A nanobody against the TonB C-terminal domain-containing protein of Leptospira wolffii

How does a single loop hold on to a surface that is part exposed backbone, part grease and part charge? That is the problem posed by this site on the TonB C-terminal domain-containing protein of Leptospira wolffii. A strand offers backbone hydrogen bonds, while hydrophobic, acidic and basic side chains crowd around it. Every structure and every effect on binding described here is computed, and none is measured.

The target sequence: MFLGEIDYAEEDIDIRKESCKRLFDRKYPPGYTLDGEGIKISIDFPLSKYYPNSAKKKGIYNCIIYSHVVVTKNNHLAHYCLEENTCGYVPFEDAAGAILVKADYKACMLKGRPIACSQKVPLDFKLVDE

The starting nanobody: QVQLVESGGGSVQAGGSLRLSCAASGTIDRIYYAGWFRQAPGKEREGVAALNAEDGSTYYADSVKGRFTVSLDNAKNTVYLQMNSLKPEDTALYYCAADVLQGGVRIRNNNYNYWGQGTQVTVSA

Here is the predicted structure of the unmutated complex.
């Protein structure tokens, strides 16, 4: 069964998306320095829908989107940015954003307390051969 | 949805062995990184063993080095922890965690994007 093409239009950009310069200027503490208590990300939806069909048709089988997220102490995604696209194919950026917006988050913990923090979140897009 | 399910826990006398399994259910293309963690009552969760599936390298906590072996069966999407020469100090709830490619997509978050519920290991003197 051929599934319909899923490409995310630019005009549907979530208001939480911002430039990485702006995100870094907010100076949230980085999660990786918090004694192993960084942001936890949970996925309870099928990720297969987020591999762009147009990328499959073009034979683009490997891409990494390096993103950053800011998660509040109340477990909400406050901001994200997309820093790097290793293959240059823009639909992967749109897919990455859609995934980040749909995911669930748990805040960084510092000495048992939730705090707002930032964290690098790479997203790999890879079709493995049989 | 990916779920990790641990099994193989139980009670054993000191000096004995157990093999823990962590089976990944759901549609998984590949496991890239897997680890075992444990938490004893009143203590913080600690890392026990980890495996980088891309290059086969393994890492162990000093307290288990030489006694525990982590391995991966890619055909079954199952991670194992072989625990030999068990000591009462190894008593804990053991959790597996994995960083997986699912549906052609992998979200990297501190080396693990999925966690199991845990399996109890009790070692009597």
């Amino acid at each position: 069964m051929f599934l319909g093409e899923i490409d995310y239009a630019e005009e549907d950009i979530d208001i939480r998306k911002e430039s990485c310069k702006r995100l870094f200027d907010r100076k949230y503490p980085p999660g990786y320095t918090l004694d192993g208590e960084g942001i936890k990300i949970s996925i309870d939806f099928p990720l297969s829908k987020y591999y762009p069909n147009s990328a499959k048709k073009k034979g683009i089988y490997n891409c990494i989107i390096y993103s950053h997220v800011v998660v509040t102490k109340n477990n909400h995604l406050a901001h994200y940015c997309l820093e790097e696209n290793t293959c240059g194919y823009v639909p992967f950026e749109d897919a990455a954003g859609a995934i980040l917006v749909k995911a669930d988050y748990k805040a960084c913990m510092l000495k048992g307390r939730p705090i707002a923090c930032s964290q690098k979140v790479p997203l790999d897009f890879k079709l493995v051969d049989e | 949805q990916v779920q990790l399910v641990e099994s193989g826990g139980g009670s054993v006398q000191a000096g004995g062995s157990l093999r823990l399994s962590c089976a990944a259910s759901g549609t998984i293309d590949r496991i890239y990184y897997a680890g075992w963690f444990r938490q004893a009552p009143g203590k913080e969760r600690e890392g026990v063993a980890a495996l980088n599936a891309e290059d086969g390298s393994t890492y162990y906590a000093d307290s288990v080095k030489g006694r525990f072996t982590v391995s991966l069966d890619n055909a079954k999407n199952t991670v194992y922890l072989q625990m030999n020469s068990l000591k009462p100090e190894d008593t804990a709830l053991y959790y597996c965690a994995a960083d997986v490619l699912q549906g052609g997509v992998r979200i990297r978050n501190n080396n693990y994007n999925y966690w199991g519920q845990g399996t109890q290991v009790t070692v009597s003197a």

Numbering is sequential along each chain and follows no antibody scheme. At the start, the binder's CDR3 loop lies along the target strand, with G104, R106 and R108 pairing backbone to backbone with target K126, D124 and P122. Between them, binder V105 and I107 reach toward hydrophobic residues. Each step makes one mutation in the best binder so far, called the template, and is judged against it.

Step 1. What does N111→G do in the binder's CDR3?

Prediction: affinity rises, and G111 enters the template. Neither the asparagine nor the glycine keeps a steady contact with the target, so contacts do not explain the gain. Glycine permits backbone angles that other residues find costly, and it may let the loop settle more comfortably.

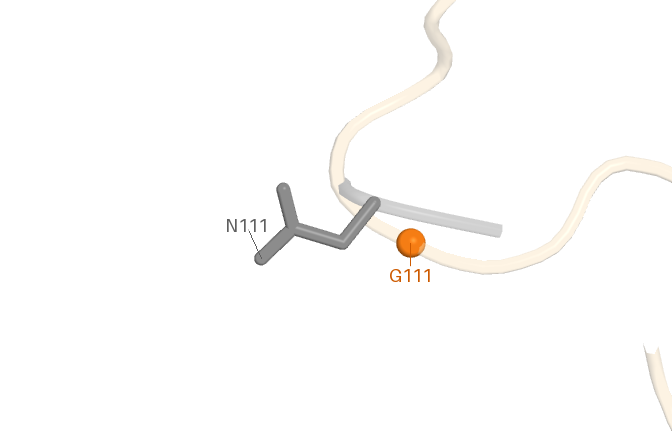
N111→G, with the old side chain gray and the new residue orange; target residues, blue in close-ups, are here too distant to be drawn. Dashes in these pictures mark polar contacts in a single prediction; some don't hold up in repeat predictions, and the text doesn't count them.

Step 2. What follows from R108→M, also in CDR3?

Prediction: affinity falls sharply, and R108 stays. Methionine preserves the backbone hydrogen bond with target P122 and still rests against P122 and D124. Being neutral, however, it cannot replace arginine's salt bridge to D124, which is the likely source of the loss.

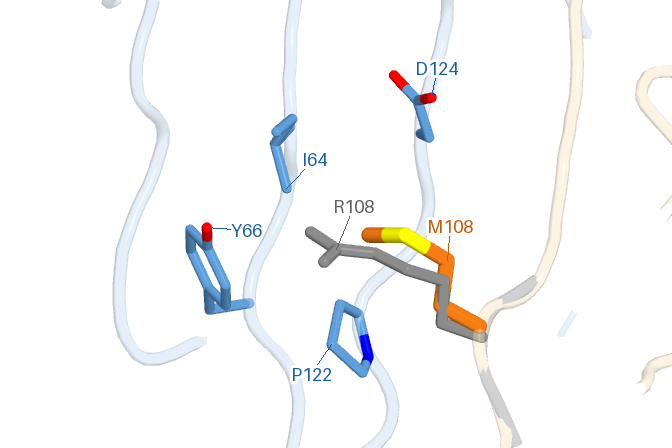
R108→M beside target I64, Y66, P122 and D124.

Step 3. How does CDR3 respond to G103→D?

Prediction: affinity is about unchanged, and the template keeps G103. The glycine only grazes target L47, S48 and Y51. Aspartate makes fuller contact with L47 and S48, but binder Q102 loses its hydrogen bond to the L47 backbone. The gain and the loss may cancel.

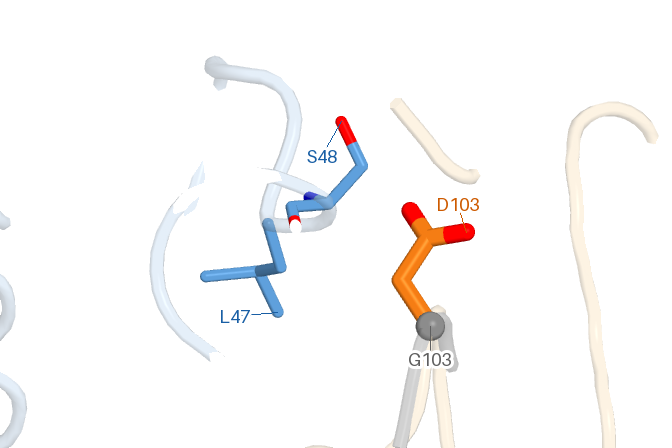
G103→D with target L47 and S48.

Step 4. And what of its neighbour, with Q102→I?

Prediction: affinity holds roughly level, and the mutation is not adopted. Glutamine's hydrogen bond to the backbone of target L47 disappears, and isoleucine merely brushes L47 and S48. This suggests that the bond is worth little, as often happens when water can take its place.

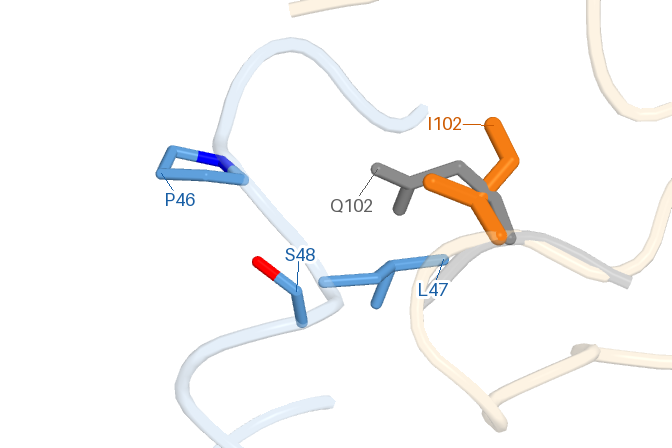
Q102→I near target P46, L47 and S48.

Step 5. What happens with V105→A, in the middle of CDR3?

Prediction: a large fall in affinity, so V105 remains. Valine nestles against target L47 and F125, whereas the alanine variant cannot be placed reliably on the target. Alanine offers less hydrophobic surface and is less inclined to form a strand, and either could matter.

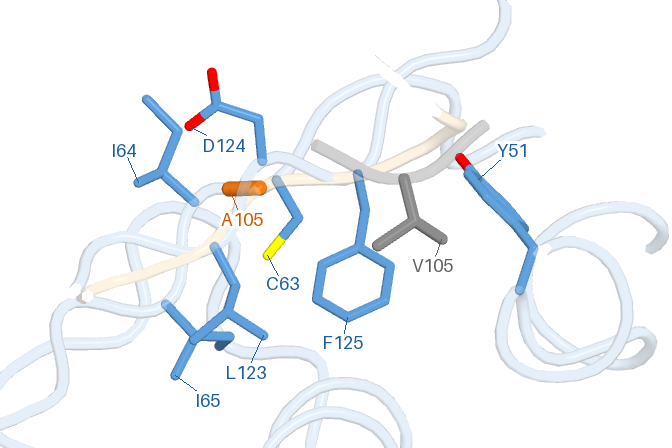
V105→A laid onto the template's pose, among target residues including Y51, L123 and F125.

Step 6. Over in the binder's CDR1, what comes of Y32→K?

Prediction: affinity falls steeply, and the tyrosine stays. Binder Y32 makes only glancing contact with target K126, yet with lysine there the complex has no dependable arrangement. Repulsion is a plausible cause, especially as binder R30 already holds a positive charge close to K126.

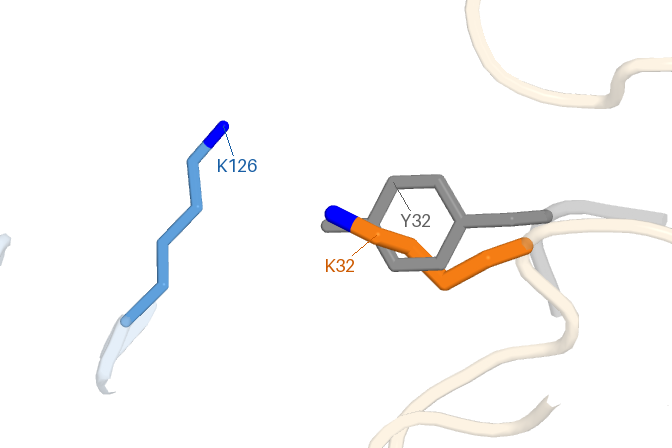
The binder's Y32→K with target K126.

Step 7. What is the effect of Y114→A, at the end of CDR3?

Prediction: affinity hardly moves, and Y114 is retained. The tyrosine skims target I43 and L47, while alanine makes no lasting contact. Elsewhere, binder D29 gains a salt bridge to target K126, binder R30 no longer sits near that lysine, and binder N110 meets target I41 and bonds to its backbone. Against this, binder Q102 loses its hydrogen bond and R108 its close fit against target D124. These changes appear to balance.

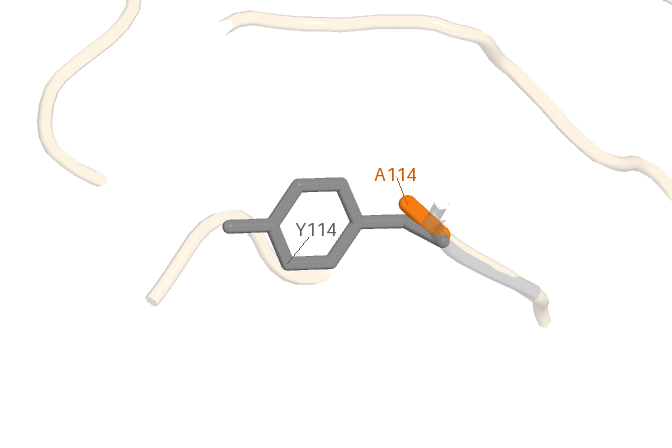
Y114→A, with the old binder laid onto the new pose and no target residue near enough to be drawn.

Step 8. What does I107→V, a difference of one carbon, do to CDR3?

Prediction: affinity rises, and V107 is carried forward. Isoleucine touches target I43, L47, I99 and L123, and valine keeps only I43 and L123. Meanwhile, binder N109 gains contact with target K40 and a hydrogen bond to the backbone of I41. The smaller side chain may let the neighbouring stretch of loop seat better while still covering the hydrophobic patch.

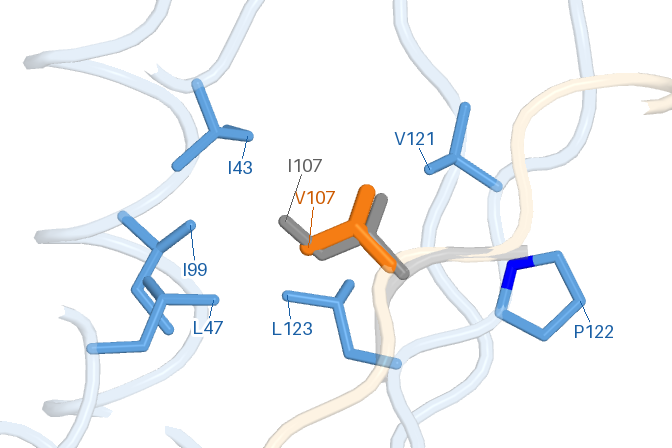
I107→V among target residues including I43, L47, I99 and L123.

Step 9. Two residues along, how does N109→L fare?

Prediction: affinity falls a long way, and N109 stays. Asparagine lies against target K40 and I41 and bonds to the I41 backbone. Leucine cannot make that bond and turns up instead among target L47, I99, V121 and L123. The binder shifts, its Q1 moving from target D44 to P46 and its L101 from K126 to V128. The new hydrophobic contacts seem a poor trade for a polar anchor.

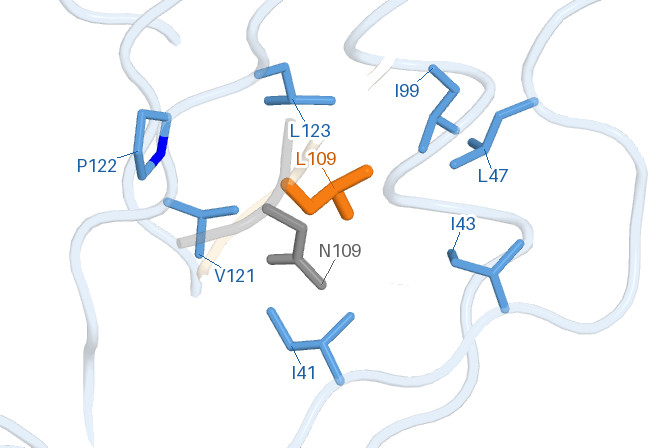
N109→L, with the old binder laid onto the new pose, near target I41, L47, I99, V121 and L123.

Step 10. What about L101→E, early in CDR3?

Prediction: a steep fall in affinity leaves L101 in place. Leucine leans on target K126, so a salt bridge from glutamate might seem possible, but no trustworthy binding geometry emerges. Much of a lysine side chain is hydrocarbon, and leucine may suit that stalk better than a strongly hydrated carboxylate does.

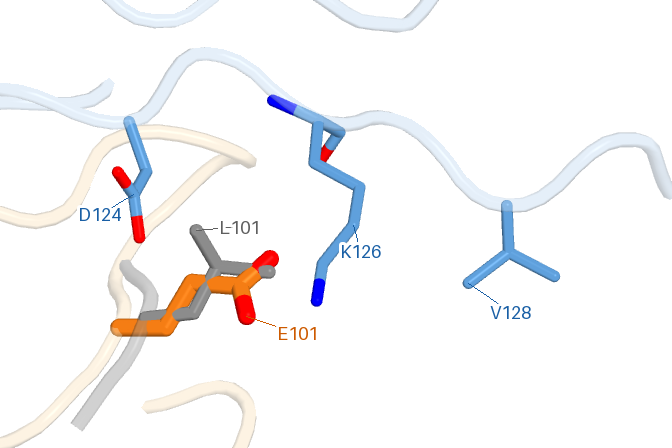
L101→E with target D124, K126 and V128.

Step 11. What happens when R106→E reverses a charge in CDR3?

Prediction: affinity falls heavily, and the template keeps R106. Arginine lies against target D124, holding it by both a backbone hydrogen bond and a salt bridge. With glutamate, the binder's position becomes uncertain. The likely reason is that attraction to D124 turns into repulsion.

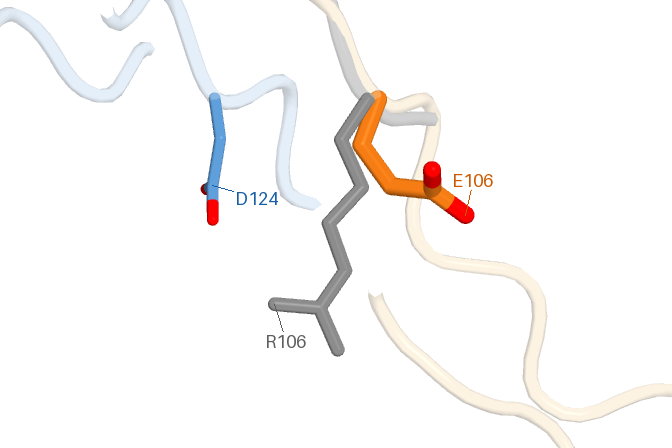
R106→E beside target D124.

Step 12. How does CDR3 take an aromatic ring, with V105→F?

Prediction: affinity falls greatly, and valine is kept. Where valine fits against target L47 and F125, phenylalanine yields no credible complex. Taken with the alanine result, this suggests that size and shape matter here as well as hydrophobicity.

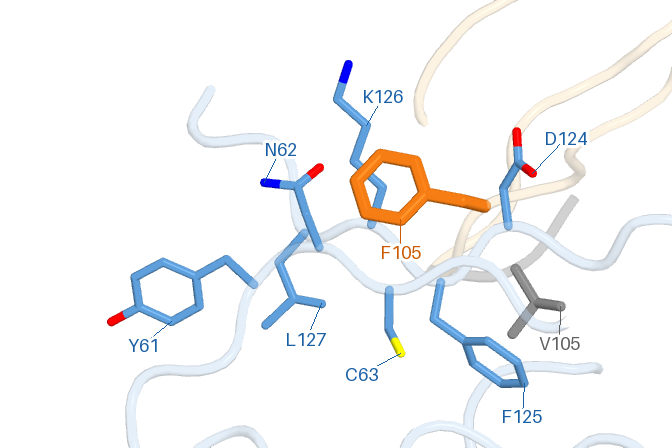
V105→F laid onto the template's pose, near target residues including Y61, C63, F125 and L127.

Step 13. What does Y114→W do at the end of the loop?

Prediction: there is a large fall in affinity, and Y114 stays. In this template tyrosine rests on target I43, and so does tryptophan. Binder V105 gains contact with target Y51, but V107 loses target I43 and N109 loses target K40. Since alanine is tolerated in an earlier template, the trouble is probably extra bulk disturbing the neighbours.

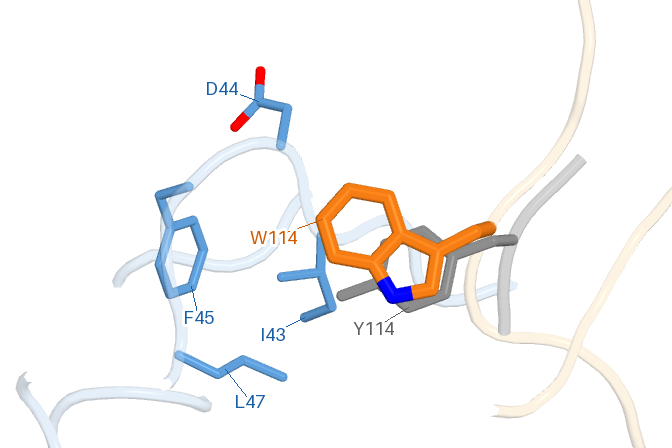
Y114→W with target I43, D44, F45 and L47.

Step 14. What follows from Q102→S in CDR3?

Prediction: affinity rises, and S102 joins the template. Glutamine touches target L47 and bonds to its backbone, while serine scarcely reaches it, so the contacts do not account for the gain. Isoleucine gives up the same bond without benefit. Perhaps a small polar residue simply suits this part of the loop better than either larger one.

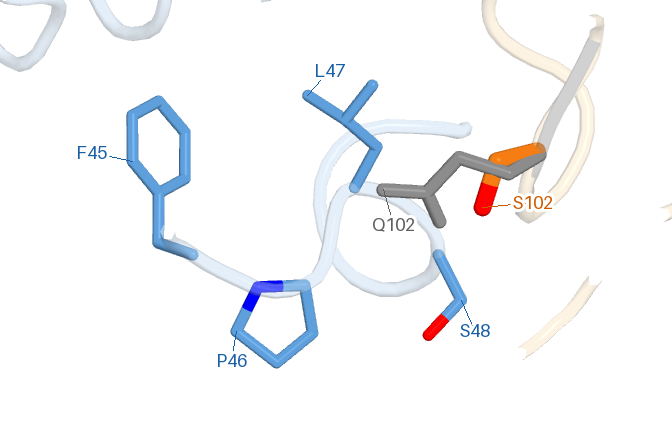
Q102→S near target F45, P46, L47 and S48.

Step 15. How does R108→F fare in CDR3?

Prediction: affinity falls, and R108 remains. Phenylalanine keeps both the backbone bond and the contact with target P122, but forfeits the salt bridge to D124. Binder R106 also loses its bridge to D124, and V107 parts from target I43. As with methionine, a hydrophobic side chain appears unable to stand in for the charge.

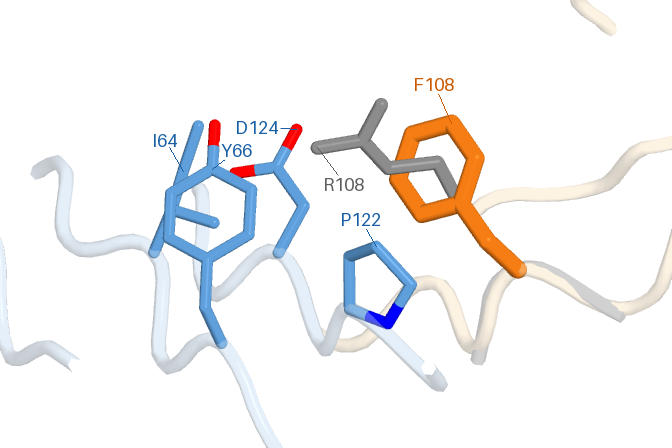
R108→F beside target I64, Y66, P122 and D124.

Step 16. With S102 now in the template, what does V105→F do?

Prediction: once more affinity falls sharply, and V105 stays. Valine still sits against target L47 and F125, and the phenylalanine variant again finds no reliable placement. The nearby serine apparently does nothing to accommodate the ring.

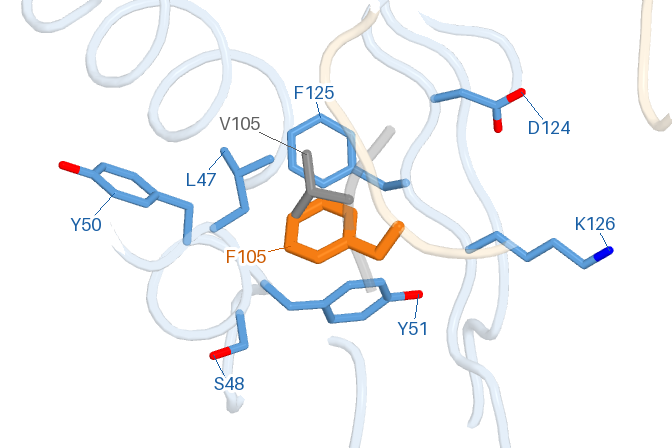
V105→F among target residues including L47, Y51 and F125.

Step 17. What comes of V107→K in CDR3?

Prediction: affinity falls far below the template's, so V107 is retained. Valine lies against target I43 and L123, while the lysine variant has no well-defined bound position. Burying a charge among those hydrocarbons would strip it of water without supplying a partner, which probably explains the result.

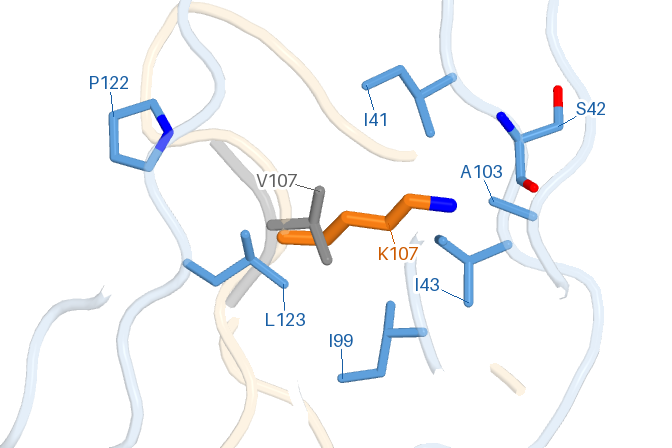
V107→K laid onto the template's pose, near target residues including I41, I43, I99 and L123.

The best design overall carries N111→G, I107→V and Q102→S. Its predicted affinity is far above that of the starting nanobody, and its interface is modelled with confidence.

The final sequence: QVQLVESGGGSVQAGGSLRLSCAASGTIDRIYYAGWFRQAPGKEREGVAALNAEDGSTYYADSVKGRFTVSLDNAKNTVYLQMNSLKPEDTALYYCAADVLSGGVRVRNNGYNYWGQGTQVTVSA

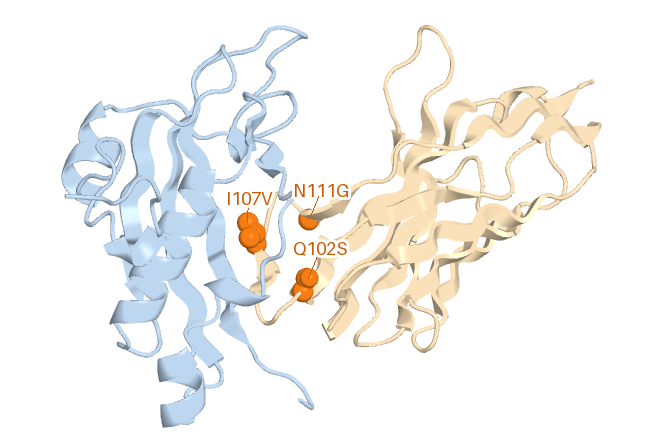
The whole final complex, with the target pale blue, the binder pale orange and the side chains that differ from the start as orange spheres.

So what does this target want from a binder? The predictions favor a CDR3 that pairs with the target strand, through the backbones of binder G104, R106 and R108 and target K126, D124 and P122. Along that stretch they favor alternating chemistry: arginines at binder 106 and 108 to meet target D124, and compact, branched hydrophobic residues between the bonded positions, with V105 against target L47 and F125 and V107 against I43 and L123.

On the flanks, they favor binder L101 against target K126 and the polar N109 bonded to the backbone of target I41. Serine at binder 102 and glycine at 111 raise predicted affinity despite little or no direct contact. The predictions argue against neutralizing R108 or reversing R106, shrinking or enlarging V105, and placing lysine at binder 32 or 107, glutamate at 101, leucine at 109 or tryptophan at 114.